User: What is the target?

Advisor: It is a fimbrial protein from Salmonella enterica, possibly a single domain of it.

User: Here are the starting sequences.

Target: FRSSNVQARFEGTLDGTDATILKNEADAQNIGVQILDKTGDSTPVTFNDLQAWSSAVALPTEEGVTTLSMPFTARYIATAVPVGSGNVDASATFYLQYN

Nanobody binder: QVQLVESGGGLVQAGGSLRLSCAASGYTDSIYLIGWFRQAPGKEREGVAAMRLEDSKGLYADSVKGRFTISRDKGKNTVYLQMDSLKPEDTATYYCAAKLDVDYPEDFGHWGQGTQVTVSS

The predicted pose of the binder on its target:
């Protein structure tokens, strides 16, 4: 019995009540960070939810293929006015599940 | 290219209401935020409210939260600022601006001509 796909879930410190927005730990005000699942339709991931798995990505079956790509993109998102200048620093931990 | 036209300014008594409109035209599909800014004589321009267009989320400065409401009419590419419980300190020229890029730092690169709001006591 072998796994056929893989998914990720994410954890991090949230900006507020929207579970898709990570807190900026640096000095820019009213900016958060989202992680977009680029395997799907660029849907923002939901953090800190044990059931919120990313799009499943098929494991390679072709002989000699040893790599897999699970693309995600980070983006800024404005959370209030005014949007401040400064640095942005956010972090997340991801966890993989092989199915 | 994006063009923005404001309307709806005027003279109103304190406690009254006004509704500002910002009509956007041109390459509007790429707009990330449409924001309202204001500037009184001798003061710095300040952000008042903004609409995040992807989800129509209204964002507000603390000084207007609870009194001002930003809304959108998708059929006309028009953003509205409903201003209730107006105070003399709300007197300013109000500008609509668009930000096309989600990148930080904040950079509103497209601005309207402004509309005057005067609140008398």
């Amino acid at each position: 019995f072998r796994s056929s796909n893989v998914q990720a879930r994410f954890e991090g410190t949230l900006d507020g009540t929207d579970a898709t927005i990570l807190k900026n730990e640096a000095d820019a005000q009213n900016i958060g960070v989202q992680i977009l699942d680029k395997t799907g339709d660029s849907t923002p991931v939901t953090f800190n939810d044990l059931q919120a798995w990313s799009s499943a990505v098929a494991l390679p079956t072709e002989e000699g293929v040893t790599t897999l790509s699970m693309p995600f993109t980070a983006r800024y998102i404005a959370t209030a006015v005014p949007v401040g200048s400064g640095n942005v620093d956010a972090s997340a931990t991801f966890y993989l599940q092989y199915n | 290219q994006v063009q923005l036209v404001e309307s709806g300014g005027g003279l109103v008594q304190a406690g009254g209401s006004l509704r500002l409109s910002c009509a956007a035209s041109g390459y509007t599909d790429s707009i990330y935020l449409i924001g309202w800014f204001r500037q009184a004589p001798g003061k710095e321009r300040e952000g008042v409210a903004a609409m995040r267009l992807e989800d129509s989320k209204g964002l507000y400065a603390d000084s207007v939260k609870g009194r001002f409401t930003i809304s959108r009419d998708k059929g006309k590419n028009t953003v509205y600022l409903q201003m209730d419980s107006l105070k003399p300190e709300d007197t300013a020229t109000y500008y609509c601006a668009a930000k096309l890029d989600v990148d930080y730092p904040e950079d509103f690169g497209h601005w309207g001509q402004g509309t005057q709001v005067t609140v008398s006591s």

Where is the site?

Advisor: It spans strand and loop residues of the target: I21, I31 and R75 through S85. Both chains are numbered sequentially, without an antibody scheme. All structures and binding outcomes here are computational estimates, and none has been measured.

User: If Y104W in the binder's CDR3 were the only change, would predicted binding stay the same?

Advisor: Yes, about the same. Neither the starting design nor this variant docks reliably, so the larger ring's contacts cannot be judged. The start remains the baseline.

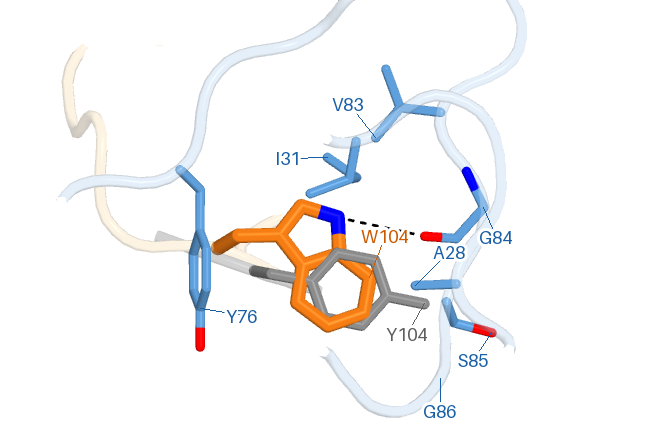
Y104W near target I31, Y76 and V83, with the old side chain gray, the new one orange and target residues blue. The close-ups each come from a single predicted structure, whose polar contacts are dashed; the discussion ignores those that don't recur across predictions.

User: Would Y32F/R52M, in CDR1 and CDR2, make a stronger or weaker binder?

Advisor: Neither; predicted binding is comparable. The pair removes a hydroxyl and a positive charge, but placement on the target stays uncertain. It is not kept.

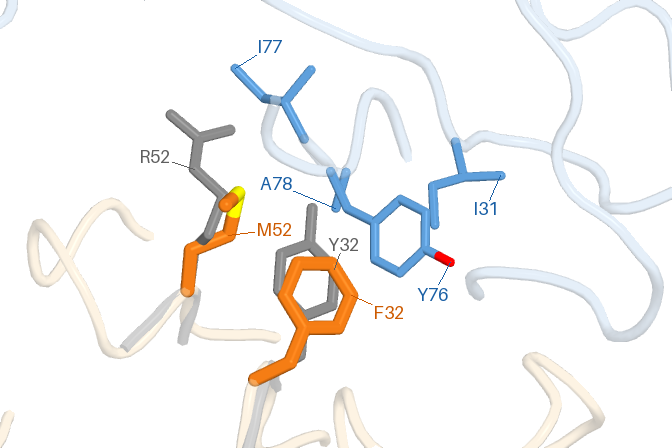
Y32F/R52M near target I31, Y76, I77 and A78, with the old binder overlaid on the new pose.

User: Can K57L in CDR2 be regarded as beneficial?

Advisor: No, it is predicted to be detrimental and is dropped. A charged side chain becomes hydrophobic, but with no reliable pose, contacts cannot explain the loss.

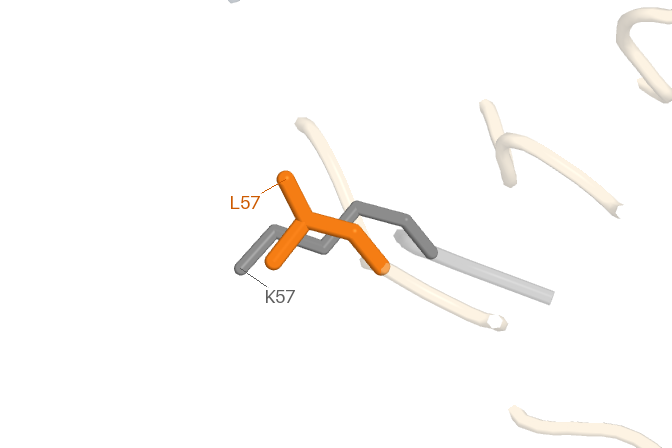
K57L, with no target residue near enough to draw.

User: With only I34L in CDR1, is binding unchanged?

Advisor: No, it is predicted to increase, and this variant becomes the baseline. L34 makes no consistent target contact, so any effect is presumably indirect, perhaps through the nanobody's own packing.

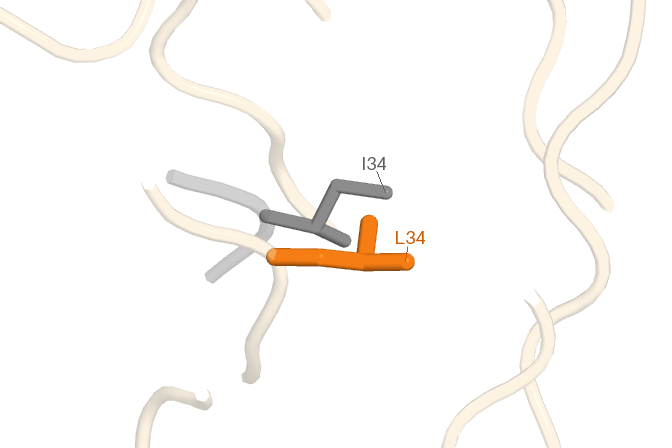
I34L, with no target residue within drawing range.

User: Does E106D in CDR3 strengthen or weaken binding?

Advisor: Neither, in the predictions. Neither acidic side chain holds a target contact, although the binder's neighboring P105 now rests against target V83. The baseline stays.

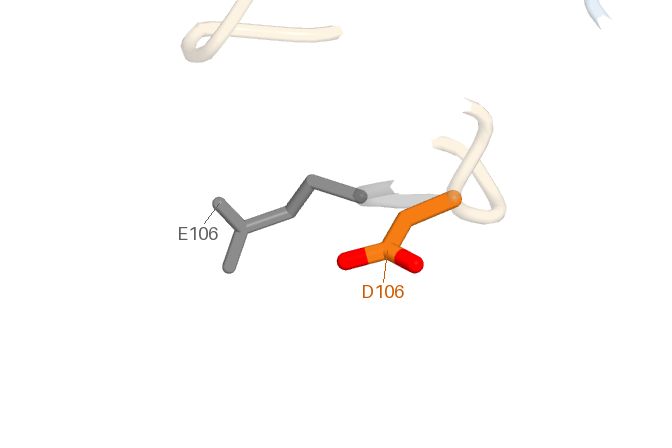
E106D, with the old binder overlaid on the new pose and no target residue close enough to show.

User: Is L53M/K99L, in CDR2 and CDR3, helpful for engaging the target?

Advisor: Yes, the predicted gain is large, and both mutations join the baseline. Position 53 stays out of contact, while L99 grazes target V83, which K99 did not. Binder L33 and P105 now pack against V83, and binder Y60 forms a backbone-to-backbone hydrogen bond with target V81. Removing a charge beside a hydrophobic patch may help, but neither mutation is tested alone.

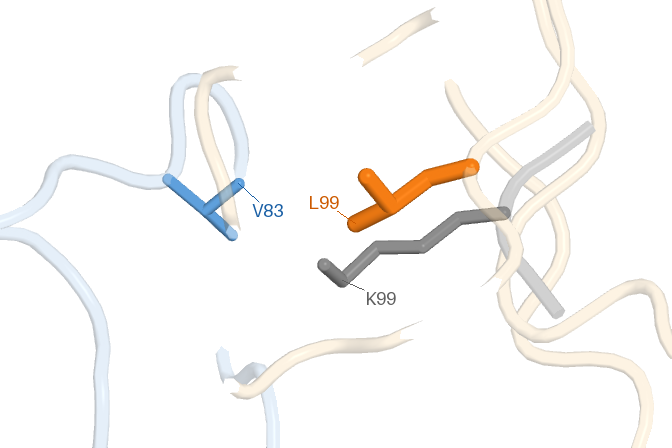
K99L beside target V83.

User: If P105G in CDR3 were the only difference, would binding hold?

Advisor: No, predicted binding falls sharply, so proline stays. Its ring lies against target V83, G84 and S85, whereas glycine keeps no stable contact. The binder's L33 packing and Y60 hydrogen bond also disappear. Proline probably supplies both a contact surface and loop stiffness.

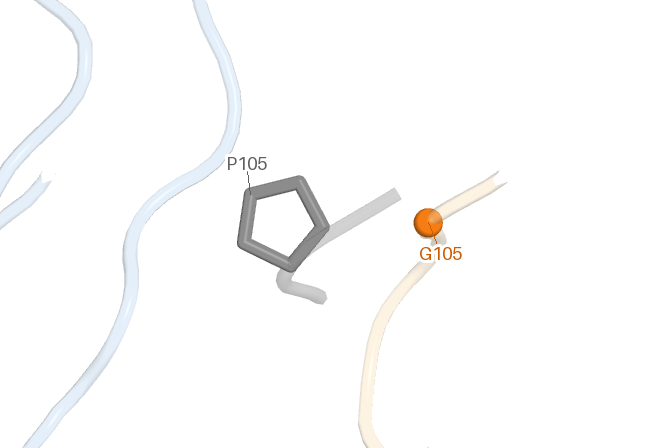
P105G, with the old binder overlaid on the new pose and no target residue in drawing range.

User: Would you call V102I in CDR3 stronger or weaker?

Advisor: Stronger, as predicted, and it becomes the baseline. Valine packs against target Y76, while isoleucine also reaches I31, A78 and V83. Binder P105 gains contact with I31 too. The extra carbon seems to fill out a hydrophobic cluster.

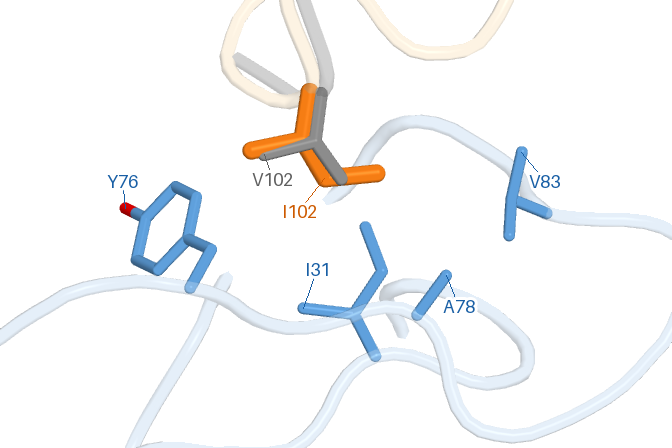
V102I among target I31, Y76, A78 and V83.

User: Does Y32D/D103F, in CDR1 and CDR3, benefit binding?

Advisor: No, it is predicted to be very detrimental and is discarded. Binder Y32 packs against target A78 and hydrogen-bonds to its backbone, and the short aspartate does neither. F103 packs against target Y76, which D103 only brushes, but the binder's Y60 hydrogen bond is lost. Losing the tyrosine may outweigh the new packing, though the two effects are not separated.

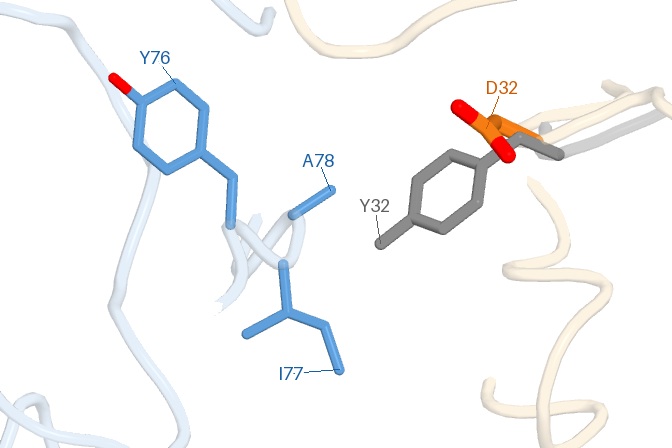
Y32D near target Y76, I77 and A78.

User: With I102 now in place, does P105G alone leave binding the same?

Advisor: No, predicted binding decreases, and the baseline stands. Glycine gives up proline's contacts with target I31, V83, G84 and S85, and binder L33 again leaves V83. The larger residue at 102 apparently cannot substitute for the proline.

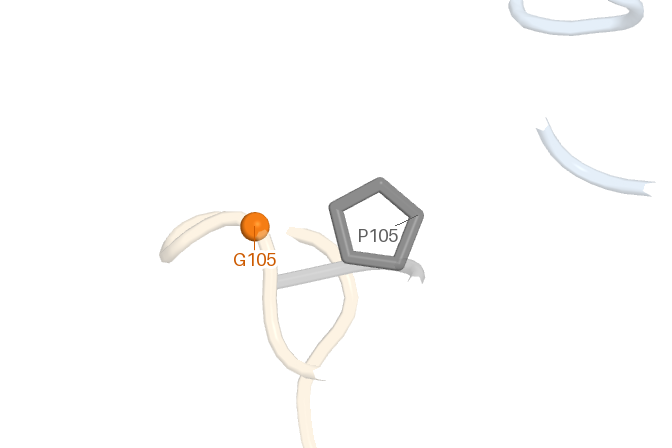
P105G, with the old binder superposed on the new pose and no target residue near enough to draw.

User: Is R52T in CDR2 a stronger or weaker binder?

Advisor: Much weaker in the predictions, so arginine stays. R52 packs against target I77 and hydrogen-bonds to the A78 backbone, and threonine is probably too short for either. Binder Y32 and I102 also lose their packing on A78. The earlier neutral result for Y32F/R52M comes from a design without a settled pose, so it says little about this role.

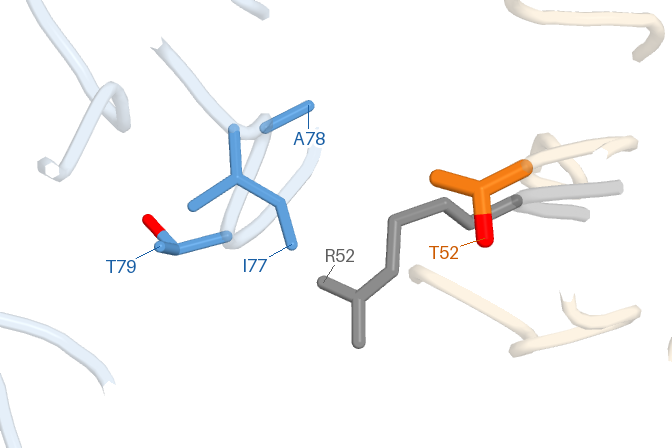
R52T near target I77, A78 and T79.

User: Can I102P/P105E in CDR3 be considered beneficial?

Advisor: No, the predicted loss is large, and the pair is rejected. Both positions lose their hold on the patch around target I31 and V83, and the binder's L33 packing and Y60 hydrogen bond go too. Proline may distort the loop at 102, and glutamate likely suits this nonpolar surface poorly, but their shares are unknown.

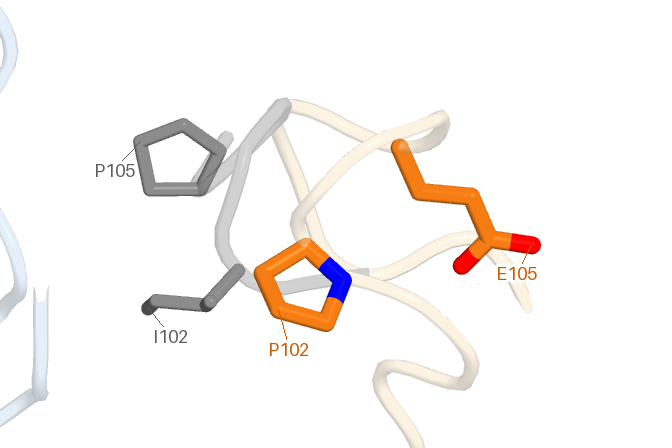
I102P/P105E, with the old binder overlaid on the new pose and no target residue close enough to show.

User: If P105G/E106D were the only difference, would binding be maintained?

Advisor: No, it is predicted to drop steeply, and neither mutation is kept. The proline contacts vanish, as does binder L33's packing on V83. E106 lightly touches target V83, G84 and S85, while D106 makes no lasting contact. Aspartate offers no rescue for the glycine variant.

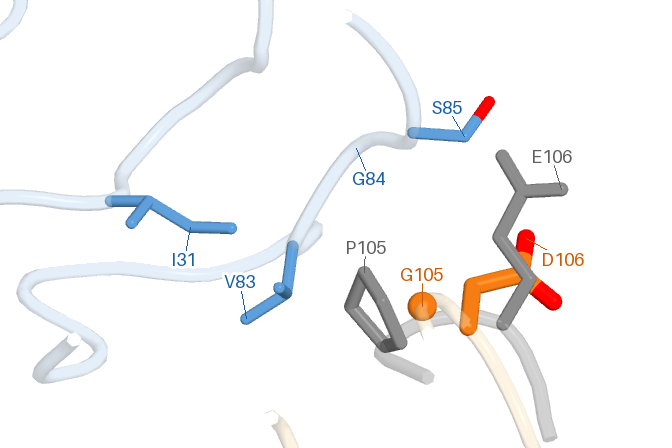
P105G/E106D near target I31, V83, G84 and S85.

User: Does A50Y/E106D, in CDR2 and CDR3, come out stronger or weaker?

Advisor: Stronger by prediction, and both enter the baseline. Alanine only skims target V81, whereas tyrosine covers V81, P82 and V83. D106 hydrogen-bonds to both the backbone and side chain of target S85. Binder A61, in the framework, gains packing on V81, although Y32's packing on A78 and the Y60 hydrogen bond are lost. E106D alone is neutral on an earlier baseline, but that does not settle the credit here.

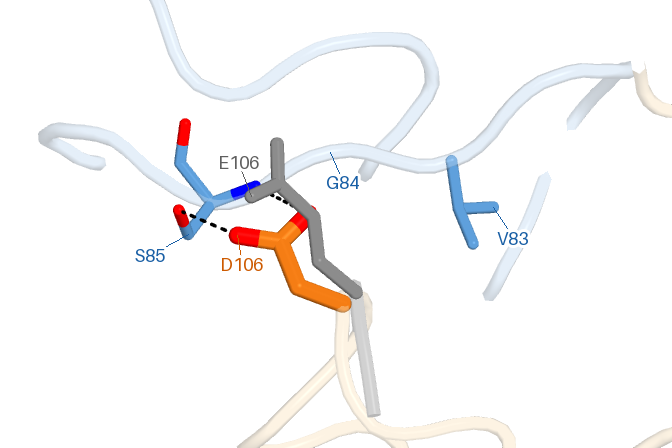
E106D beside target V83, G84 and S85.

User: Is Y50F/P105R, in CDR2 and CDR3, good for target engagement?

Advisor: No, it is predicted to be highly detrimental, and the baseline holds. F50 retains only a glancing contact with target V81. R105 packs against I31 and V83 and hydrogen-bonds to the G84 and G86 backbones, yet binder L33 loses V83, and I102 loses A78 and V83. The new bonds apparently fail to offset the disrupted packing, for which either mutation could be responsible.

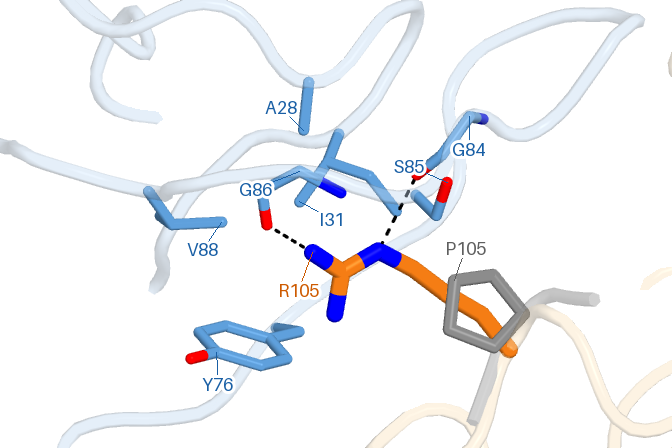
P105R near target I31, G84, S85 and G86.

User: With just Y32D/P105T, in CDR1 and CDR3, is binding the same?

Advisor: No, predicted binding decreases, and the pair is dropped. D32 lacks tyrosine's hydrogen bond to the target A78 backbone, and T105 keeps none of proline's packing. Binder L33 and I102 leave V83, and D106 loses a bond to S85. Binder E54 and D103 gain contact with target R75, and D103 bonds to the Y76 backbone, suggesting a shift toward the strand that does not repay the losses.

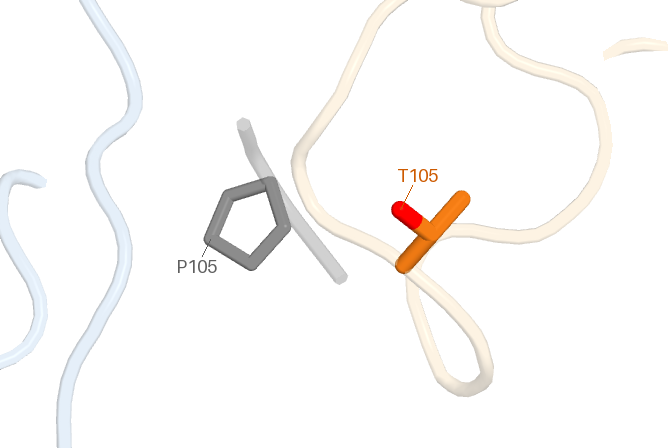
Y32D/P105T is represented by P105T, with the old binder overlaid on the new pose and no target residue near enough to draw.

User: Which design is best overall?

Advisor: The one carrying I34L/A50Y/L53M/K99L/V102I/E106D. It has a confidently modelled interface and is predicted to bind far better than the start.

Its sequence is: QVQLVESGGGLVQAGGSLRLSCAASGYTDSIYLLGWFRQAPGKEREGVAYMRMEDSKGLYADSVKGRFTISRDKGKNTVYLQMDSLKPEDTATYYCAALLDIDYPDDFGHWGQGTQVTVSS

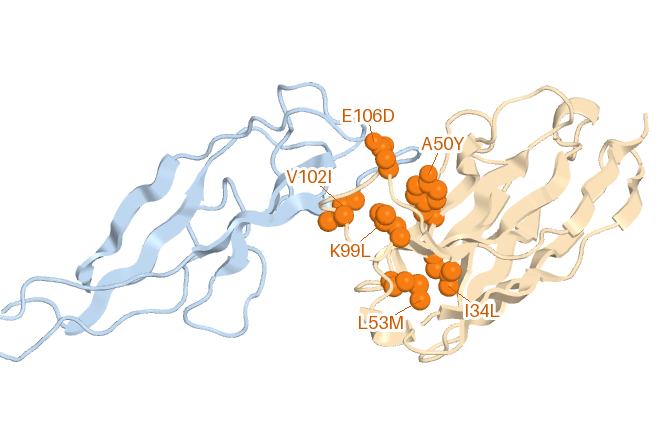
The final complex, with the target pale blue, the binder pale orange and side chains that differ from the start as orange spheres.

User: What does this target want from a binder?

Advisor: The predictions favor hydrophobic coverage centered on target V83. On the binder, that means isoleucine at 102 against I31, Y76, A78 and V83, proline at 105 against I31 and V83 through S85, and leucine at 33 against A78 and V83. Tyrosine at 50 covers V81 through V83, with L59 along A78 through A80 and A61 against V81.

They also favor polar anchors around that patch: long side chains, Y32 and R52, that reach the target's A78 backbone, E54 in a salt bridge with R75, and a short aspartate at 106 bonding to S85. The support for L33, E54, L59 and A61 comes from modelled contacts alone.

The predictions argue against replacing P105 or shortening R52. Aspartate at 32 and proline at 102 also look unfavorable, though both appear only in paired mutations. Above all, they discourage gaining peripheral contacts at the cost of packing around V83.